Reshaping a minibinder for a Mangrovicoccus Lrp/AsnC regulator

The target is an Lrp/AsnC family transcriptional regulator from Mangrovicoccus.

Target sequence: MEFDLIDRKIVARLMADATIPVGRLAAEVGLSQTPCWKRVQKLKARGVIRAHVAVVDPEAMGFALTVFATVEAPDASAAWQERFARVVAAVPEVMDAYRLAGPTHYLLRLVVRDIAGFDLAAQAIRDALPVRAIIAQFATERVKQASVLPIDTSRH

Starting minibinder: QEFSIEELERKAAIYLRFIKQFEAFFAKGPKSEDMEYYLQSYRAARARYREVKALLARRRAAQQ

Folding the sequences together gives this model.
């Protein structure tokens, strides 16, 4: 996708604070309100801006445990991969799921209340999907969390 | 560079919380295909906790 400097500035600013009023955003990027608003709507319609959501501290809500789980598929079949996508979509504790480079490895990030919560989610996956292994690593501390991409807003 | 007393206290609290999570899970008498992995993680967390507690005790003794 092609983005001019103004679009890049809009996206960068909204990644930092999506609650900014359109009038202030417009002034910051050198537009009047209507053209700024139209650019934002176009970015939303194209799927560049996917959502406006609150970022919540999971521990404050009783979700004290983050687990990174590697899932090893028994084979590289397309059928398994399609089933994996459906299964993880149905497990609400799975926040991210990635197919890793190579044929049979996948990475999940789960956010759960405790070990029992992880074990239940892992068992739900095993019940719905043949796996060779699920190998979990328990995060002890979140050292960094970032949601702002380093978009170049200094050049045309 | 060596960790401060405050950093060691924070690390100890983090590992203790994980230890308690595992112990609470084990106390329920669960059956799980992943039990050996949970036990391995628990033993690792306990080992690191002991290391941190030993360092902390040395620093507190040296401070007094």
């Amino acid at each position: 996708m092609e983005f001019d400097l103004i679009d890049r500035k809009i996206v960068a600013r909204l990644m930092a604070d999506a609650t900014i009023p359109v009038g202030r955003l417009a002034a910051e990027v050198g537009l009047s309100q209507t053209p700024c608003w139209k650019r934002v709507q176009k970015l939303k319609a194209r799927g560049v801006i996917r959502a406006h959501v609150a970022v919540v501290d999971p521990e404050a809500m009783g979700f004290a445990l983050t687990v990174f789980a590697t899932v090893e598929a028994p084979d590289a079949s397309a059928a398994w991969q399609e089933r994996f996508a459906r299964v993880v979509a149905a497990v609400p504790e799975v926040m991210d799921a990635y197919r890793l480079a190579g044929p049979t490895h996948y990475l999940l990030r789960l956010v759960v209340r405790d070990i029992a919560g992880f074990d239940l989610a892992a068992q739900a996956i095993r019940d719905a999907l043949p796996v060779r292994a699920i190998i979990a690593q328990f995060a002890t501390e979140r050292v960094k969390q970032a949601s702002v991409l380093p978009i170049d807003t200094s050049r045309h | 560079q060596e960790f401060s007393i405050e950093e060691l206290e924070r690390k100890a609290a983090i590992y203790l919380r994980f230890i308690k999570q595992f112990e609470a899970f084990f106390a329920k008498g669960p059956k799980s295909e992943d039990m050996e992995y949970y036990l391995q993680s628990y033993r690792a967390a306990r080992a690191r906790y002991r290391e941190v507690k030993a360092l902390l005790a040395r620093r507190r003794a040296a401070q007094q």

All structures and binding effects here are predictions from modelled interfaces, not measurements.

The first step gives the binder aspartate in place of Arg10, tryptophan in place of Phe22, proline in place of Phe25 and aspartate in place of Glu33, which is predicted to weaken binding. The original Arg10 and Glu33 form salt bridges with the target's Glu141 and Arg126, while both phenylalanines lean on its Ile115. The variant has no reliable pose. Charge reversal and a proline within the first helix are plausible culprits, but their effects cannot be separated. The starting sequence remains the working design.

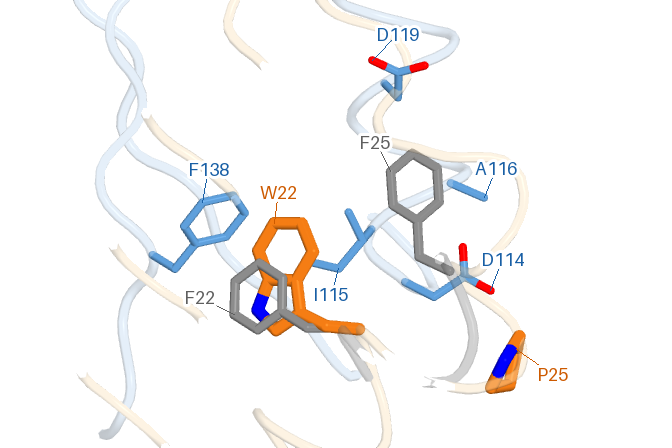
Proline in place of Phe25 and tryptophan in place of Phe22, overlaid on the earlier pose near target Ile115 and Phe138, with old side chains gray, new ones orange and target residues blue. The close-ups each come from a single predicted structure, whose polar contacts are dashed; the text counts only contacts that most of the models share.

Against the working design, valine in place of Ile14, glutamate in place of Arg17, tryptophan in place of Phe25 and glutamine in place of Tyr38 are predicted to make a poorer binder. Again the model cannot place it with confidence. Arg17 pairs with the target's Glu59, which glutamate might repel, and glutamine lacks the ring that Tyr38 lays against the target's hydrophobic residues. The set is dropped.

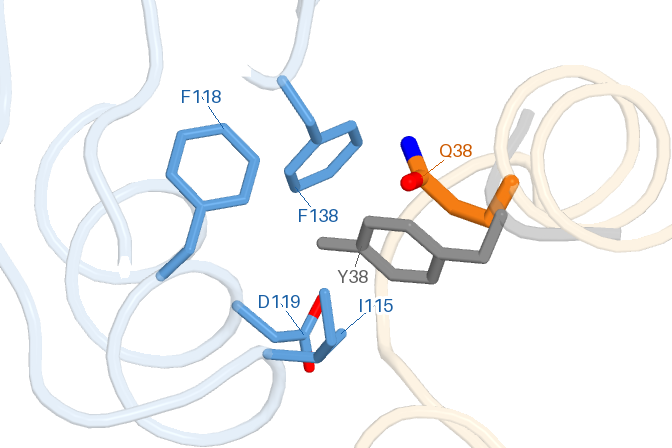
Glutamine in place of Tyr38, overlaid on the earlier pose near target Ile115, Phe118, Asp119 and Phe138.

The binder next takes valine in place of Arg10, leucine in place of Arg17, glycine in place of Ser32 and leucine in place of Tyr37. The predicted result is impaired binding. No dependable pose emerges, but these side chains could not keep the arginines' salt bridges or Ser32's hydrogen bond to the target's Asp119. Losing those polar links may be the cost, and none of the mutations is kept.

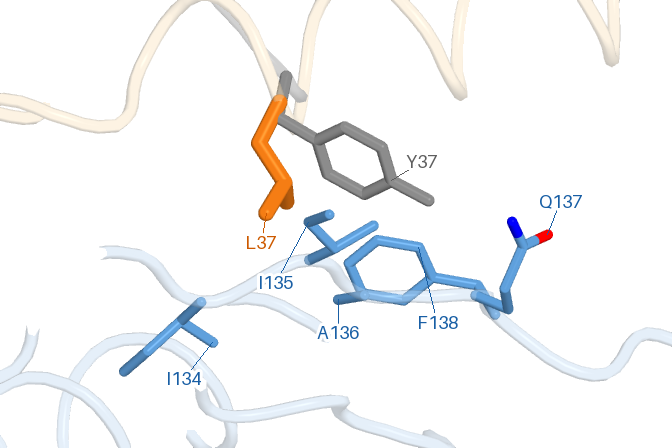
Leucine in place of Tyr37, beside the target strand from Ile134 to Phe138.

With tyrosine in place of Phe18, the complex shows essentially unchanged predicted binding. Either ring reaches from the binder's first helix to the target's Leu65, Phe138 and Thr140. The added hydroxyl finds no evident partner, and phenylalanine stays.

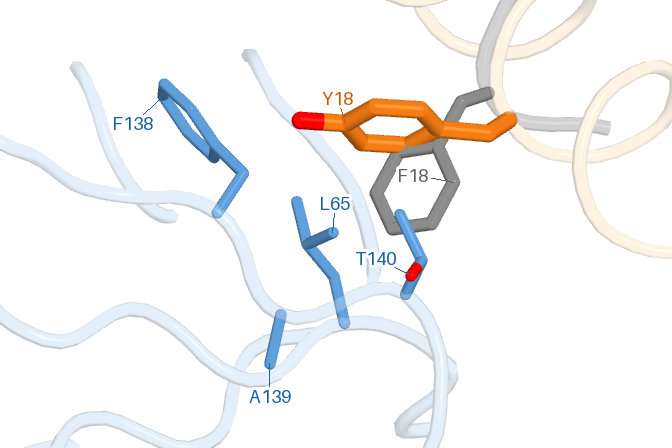
Tyrosine in place of Phe18, near target Leu65, Phe138 and Thr140.

In the variant with asparagine in place of Tyr37, the modelled interaction is strengthened. The tyrosine, on the second helix, only grazes the target's Ala136 and Phe138. Asparagine settles against Ala136 and hydrogen-bonds to its backbone, suggesting that a short amide suits this exposed strand. Elsewhere, the binder's Ile14 gains contact with target Glu141, while Arg17 loses its salt bridge to Glu59. This becomes the working design.

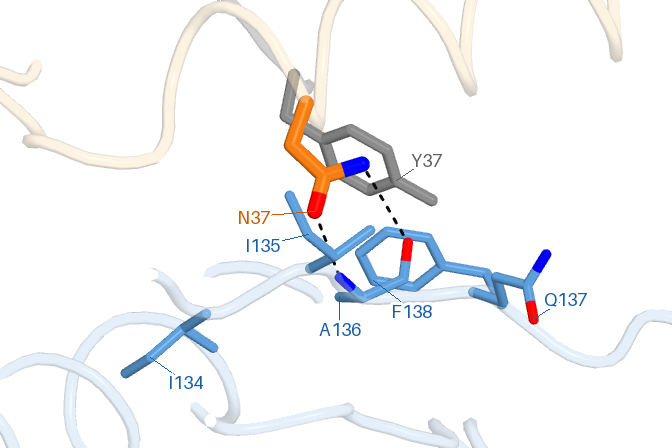
Asparagine in place of Tyr37, beside target Ile135, Ala136 and Phe138.

Leucine in place of Phe18 is predicted to strengthen binding. It keeps contact with the target's Phe138 but gives up Leu65 and Thr140, so the contacts alone do not explain the gain. Perhaps a smaller hydrophobic group fits more comfortably than either aromatic ring. Leucine is carried forward.

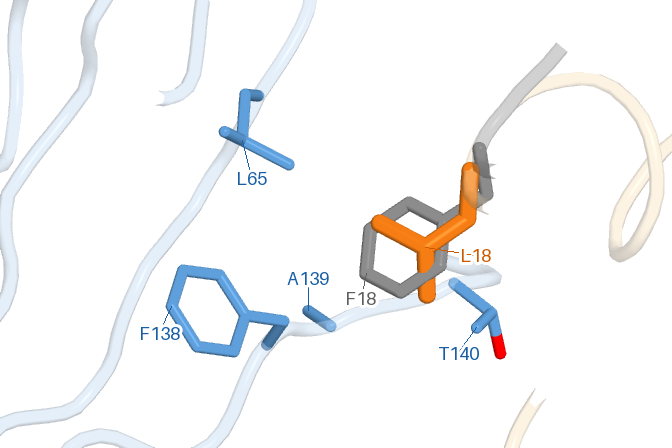
Leucine in place of Phe18, near target Leu65, Phe138 and Thr140.

Compared with that design, glycine in place of Ile14 is expected to give a better binder. Isoleucine rests against the target's Thr140 and Glu141, whereas glycine scarcely reaches Thr140, and the binder's Leu18 now meets that threonine. Although glycine usually destabilizes helices, removing bulk may let this one sit better against the target's loop. The mutation is kept.

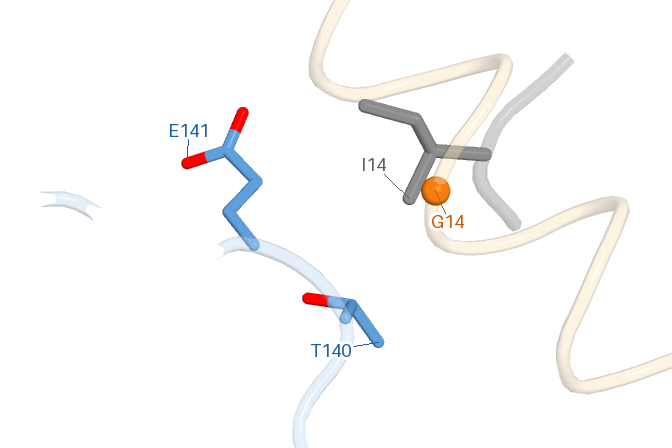
Glycine in place of Ile14, opposite target Thr140 and Glu141.

The next step puts valine in place of Tyr38, and predicted binding falls sharply. From the second helix, tyrosine touches the target's Ile115, Phe118, Asp119 and Phe138, and hydrogen-bonds to Asp119. Valine only brushes Ile115 and Phe138. The binder also loses a salt bridge from Lys11 to target Glu141 and contact between Gln21 and target Ile115. Tyrosine appears to anchor the interface, and it stays.

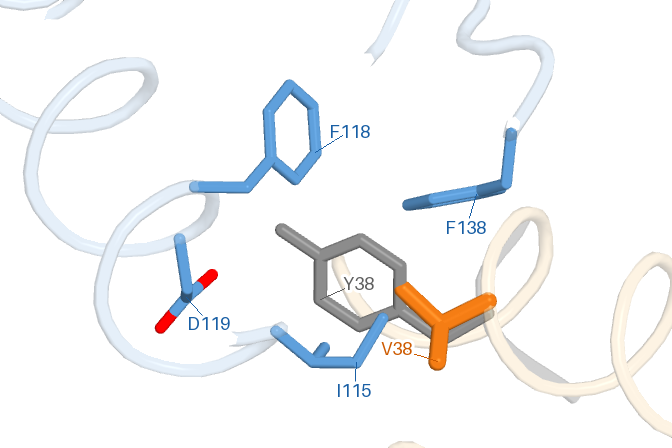
Valine in place of Tyr38, near target Ile115, Phe118, Asp119 and Phe138.

With lysine in place of Phe22, the complex shows severely impaired predicted binding. The phenylalanine lies against the target's Ile115 and Phe138, a greasy surface where burying a charge would probably be costly. This mutation alone leaves the model without a trustworthy pose, and it is discarded.

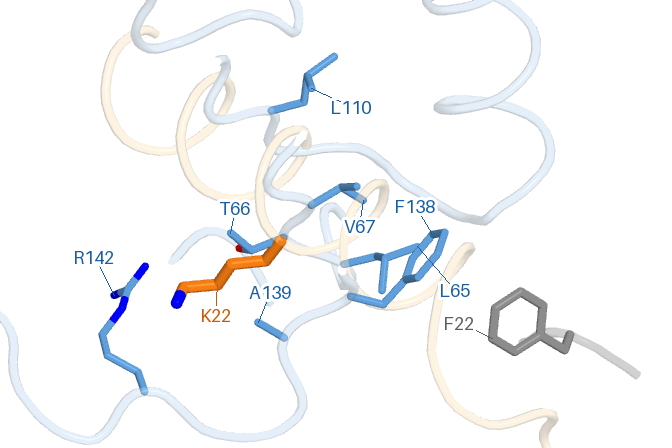
Lysine in place of Phe22, overlaid on the earlier pose with target Leu65, Val67 and Phe138 drawn.

In the variant with phenylalanine in place of Asp34, predicted binding is about the same. The aspartate, early in the second helix, pairs with the target's Arg126 but sits close to the like charge of Asp119. Phenylalanine trades both for contact with Ala122 and Ile134. Meanwhile, the binder's Glu33 gains a hydrogen bond to target Gln123, and Lys11 loses its salt bridge. Gains and losses seem to cancel, and the working design stands.

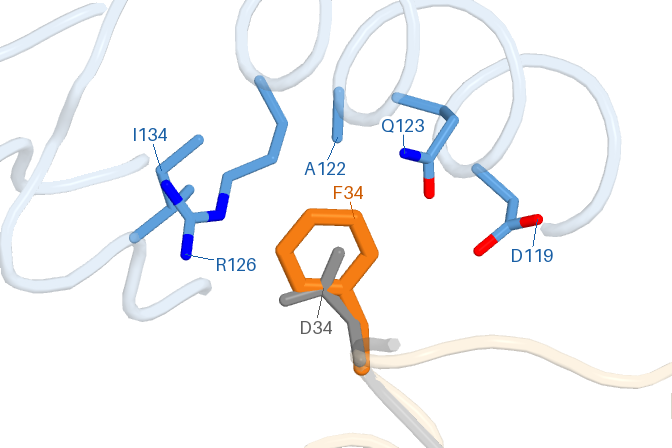
Phenylalanine in place of Asp34, among target Asp119, Ala122, Arg126 and Ile134.

Methionine in place of Asp34 strengthens predicted binding. It also gives up the salt bridge and the charge conflict, but reaches the target's Phe118 as well as Ile134. Since phenylalanine brings no gain, removing the charge is probably not the whole story, and a flexible chain may fit this hydrophobic spot better. Methionine joins the working design.

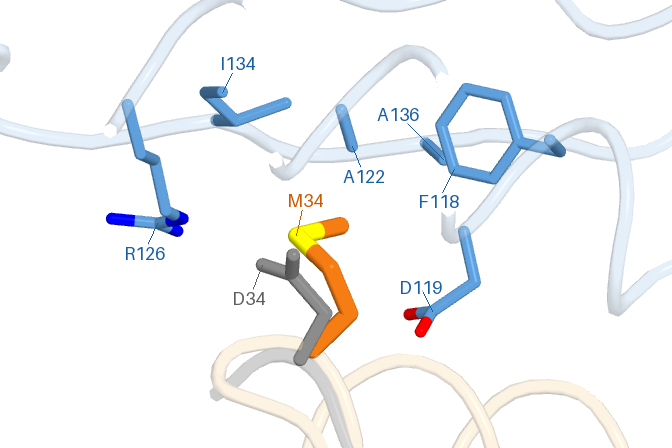
Methionine in place of Asp34, near target Phe118, Asp119, Arg126 and Ile134.

Together, isoleucine in place of Tyr15, glutamate in place of Leu18, isoleucine in place of Phe25 and proline in place of Lys28 are predicted to make a far poorer binder. Its pose is uncertain. Glutamate brings charge to where leucine meets the target's Phe138, and Phe25 surrenders the ring that covers target Ile115, Ala116 and Asp119. Proline may also disturb the first helix. No single mutation can be blamed, and all are dropped.

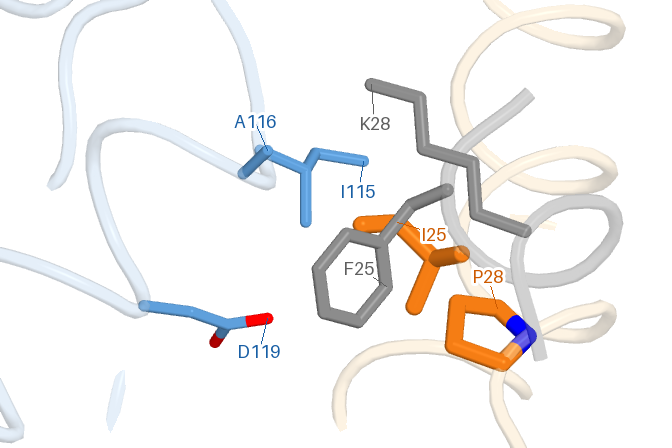
Isoleucine in place of Phe25 and proline in place of Lys28, near target Ile115, Ala116 and Asp119.

Another step puts histidine in place of Gln21, with no net effect on predicted binding. Both residues touch the target's Asp114 and Ile115. Histidine lacks glutamine's hydrogen bonds to the backbone of Arg113 and Ile115, so these seem dispensable. Glutamine remains in the working design.

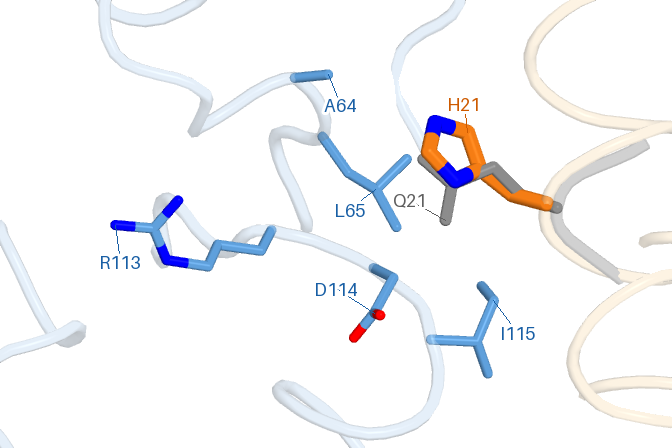
Histidine in place of Gln21, beside target Arg113, Asp114 and Ile115.

With proline in place of Glu33, modelled binding is roughly unchanged. This position lies in the loop between the binder's helices, where proline is easier to accommodate. Both residues rest against the target's Arg126, and by this stage glutamate no longer forms a salt bridge with it. The mutation is not adopted.

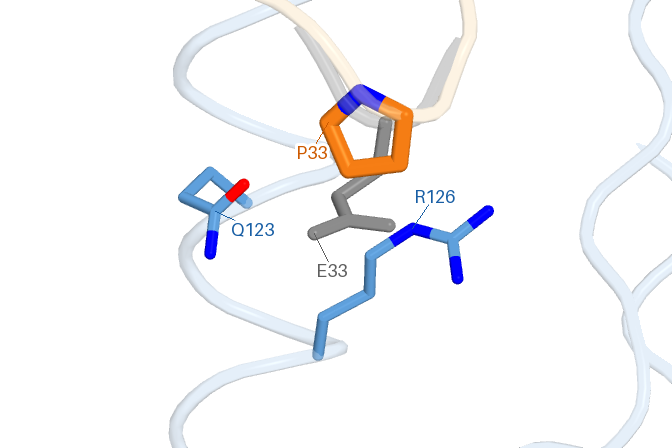
Proline in place of Glu33, near target Gln123 and Arg126.

In a variant combining lysine in place of Arg17, histidine in place of Gln21, proline in place of Glu33 and asparagine in place of Ser41, the predicted interaction is strengthened. Where arginine has become marginal, lysine restores the salt bridge to the target's Glu59 and hydrogen-bonds to the backbone of Ala64. Asn41 keeps serine's contact with target Phe138 and adds hydrogen bonds to the backbone of Ala136 and Phe138. His21 now reaches target Leu65, Asn37 reaches Ile135, and Pro33 stays against Arg126. Histidine and proline are neutral alone, which points toward lysine or asparagine, though the combination may matter. All four are carried forward.

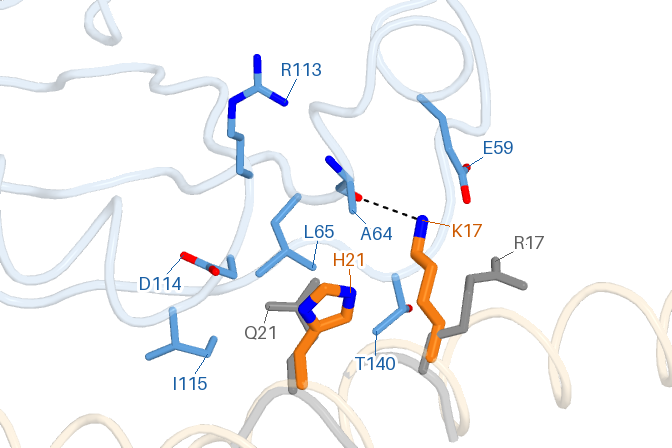
Histidine in place of Gln21 and lysine in place of Arg17, near target Glu59, Ala64, Leu65 and Asp114.

Aspartate in place of Tyr15, tyrosine in place of His21, leucine in place of Asn37 and tryptophan in place of Tyr38 together weaken predicted binding greatly. Asp15 all but loses the target's Thr140, and Leu37 cannot make asparagine's hydrogen bond to Ala136. Trp38 keeps the hydrogen bond to target Asp119, but both it and Tyr21 lose Ile115. Contacts appear elsewhere, yet the binder's Lys11, Leu18 and Pro33 lose partners. The damage may well be shared, and the set is rejected.

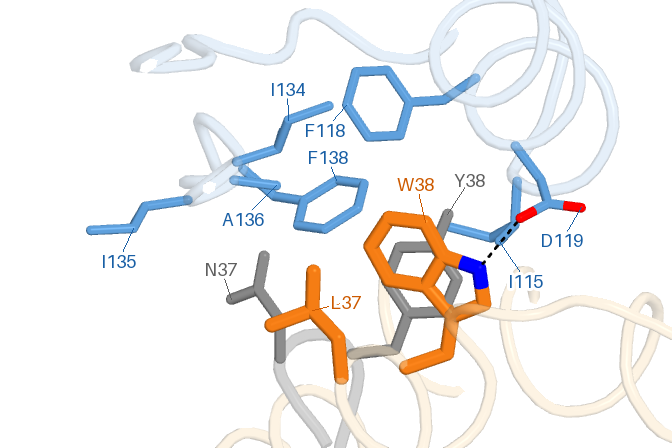
Tryptophan in place of Tyr38 and leucine in place of Asn37, near target Ile115, Asp119, Ala136 and Phe138.

The best design overall carries Gly14, Lys17, Leu18, His21, Pro33, Met34, Asn37 and Asn41. It is predicted to bind far better than the starting design, with a confidently modelled interface.

Final sequence: QEFSIEELERKAAGYLKLIKHFEAFFAKGPKSPMMENYLQNYRAARARYREVKALLARRRAAQQ

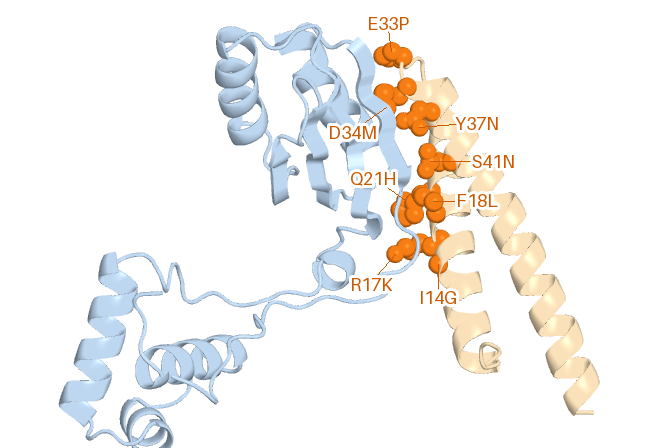
The final complex, with the target pale blue, the binder pale orange and side chains that differ from the start as orange spheres.

For this target, the predictions favor hydrophobic cover over its Ile115, Phe118 and Phe138. The binder's Phe22 and Tyr38 have the clearest support, with Tyr38 also hydrogen-bonding to target Asp119 and Phe25 alongside. Nearby, fit seems to matter more than size: leucine at binder position 18, flexible methionine at 34 and minimal bulk at 14.

Around that core, the models favor asparagine at 37, and possibly 41, to bond with the target's strand backbone at Ala136 and Phe138. The best design also sets positive residues at 10, 11 and 17 opposite target Glu141 and Glu59, though their individual worth is untested. Positions 21 and 33 tolerate the single swaps tried. The predictions argue against putting a charge at 22 or shrinking Tyr38 and, less directly, against acidic residues or proline along the binding face of the first helix.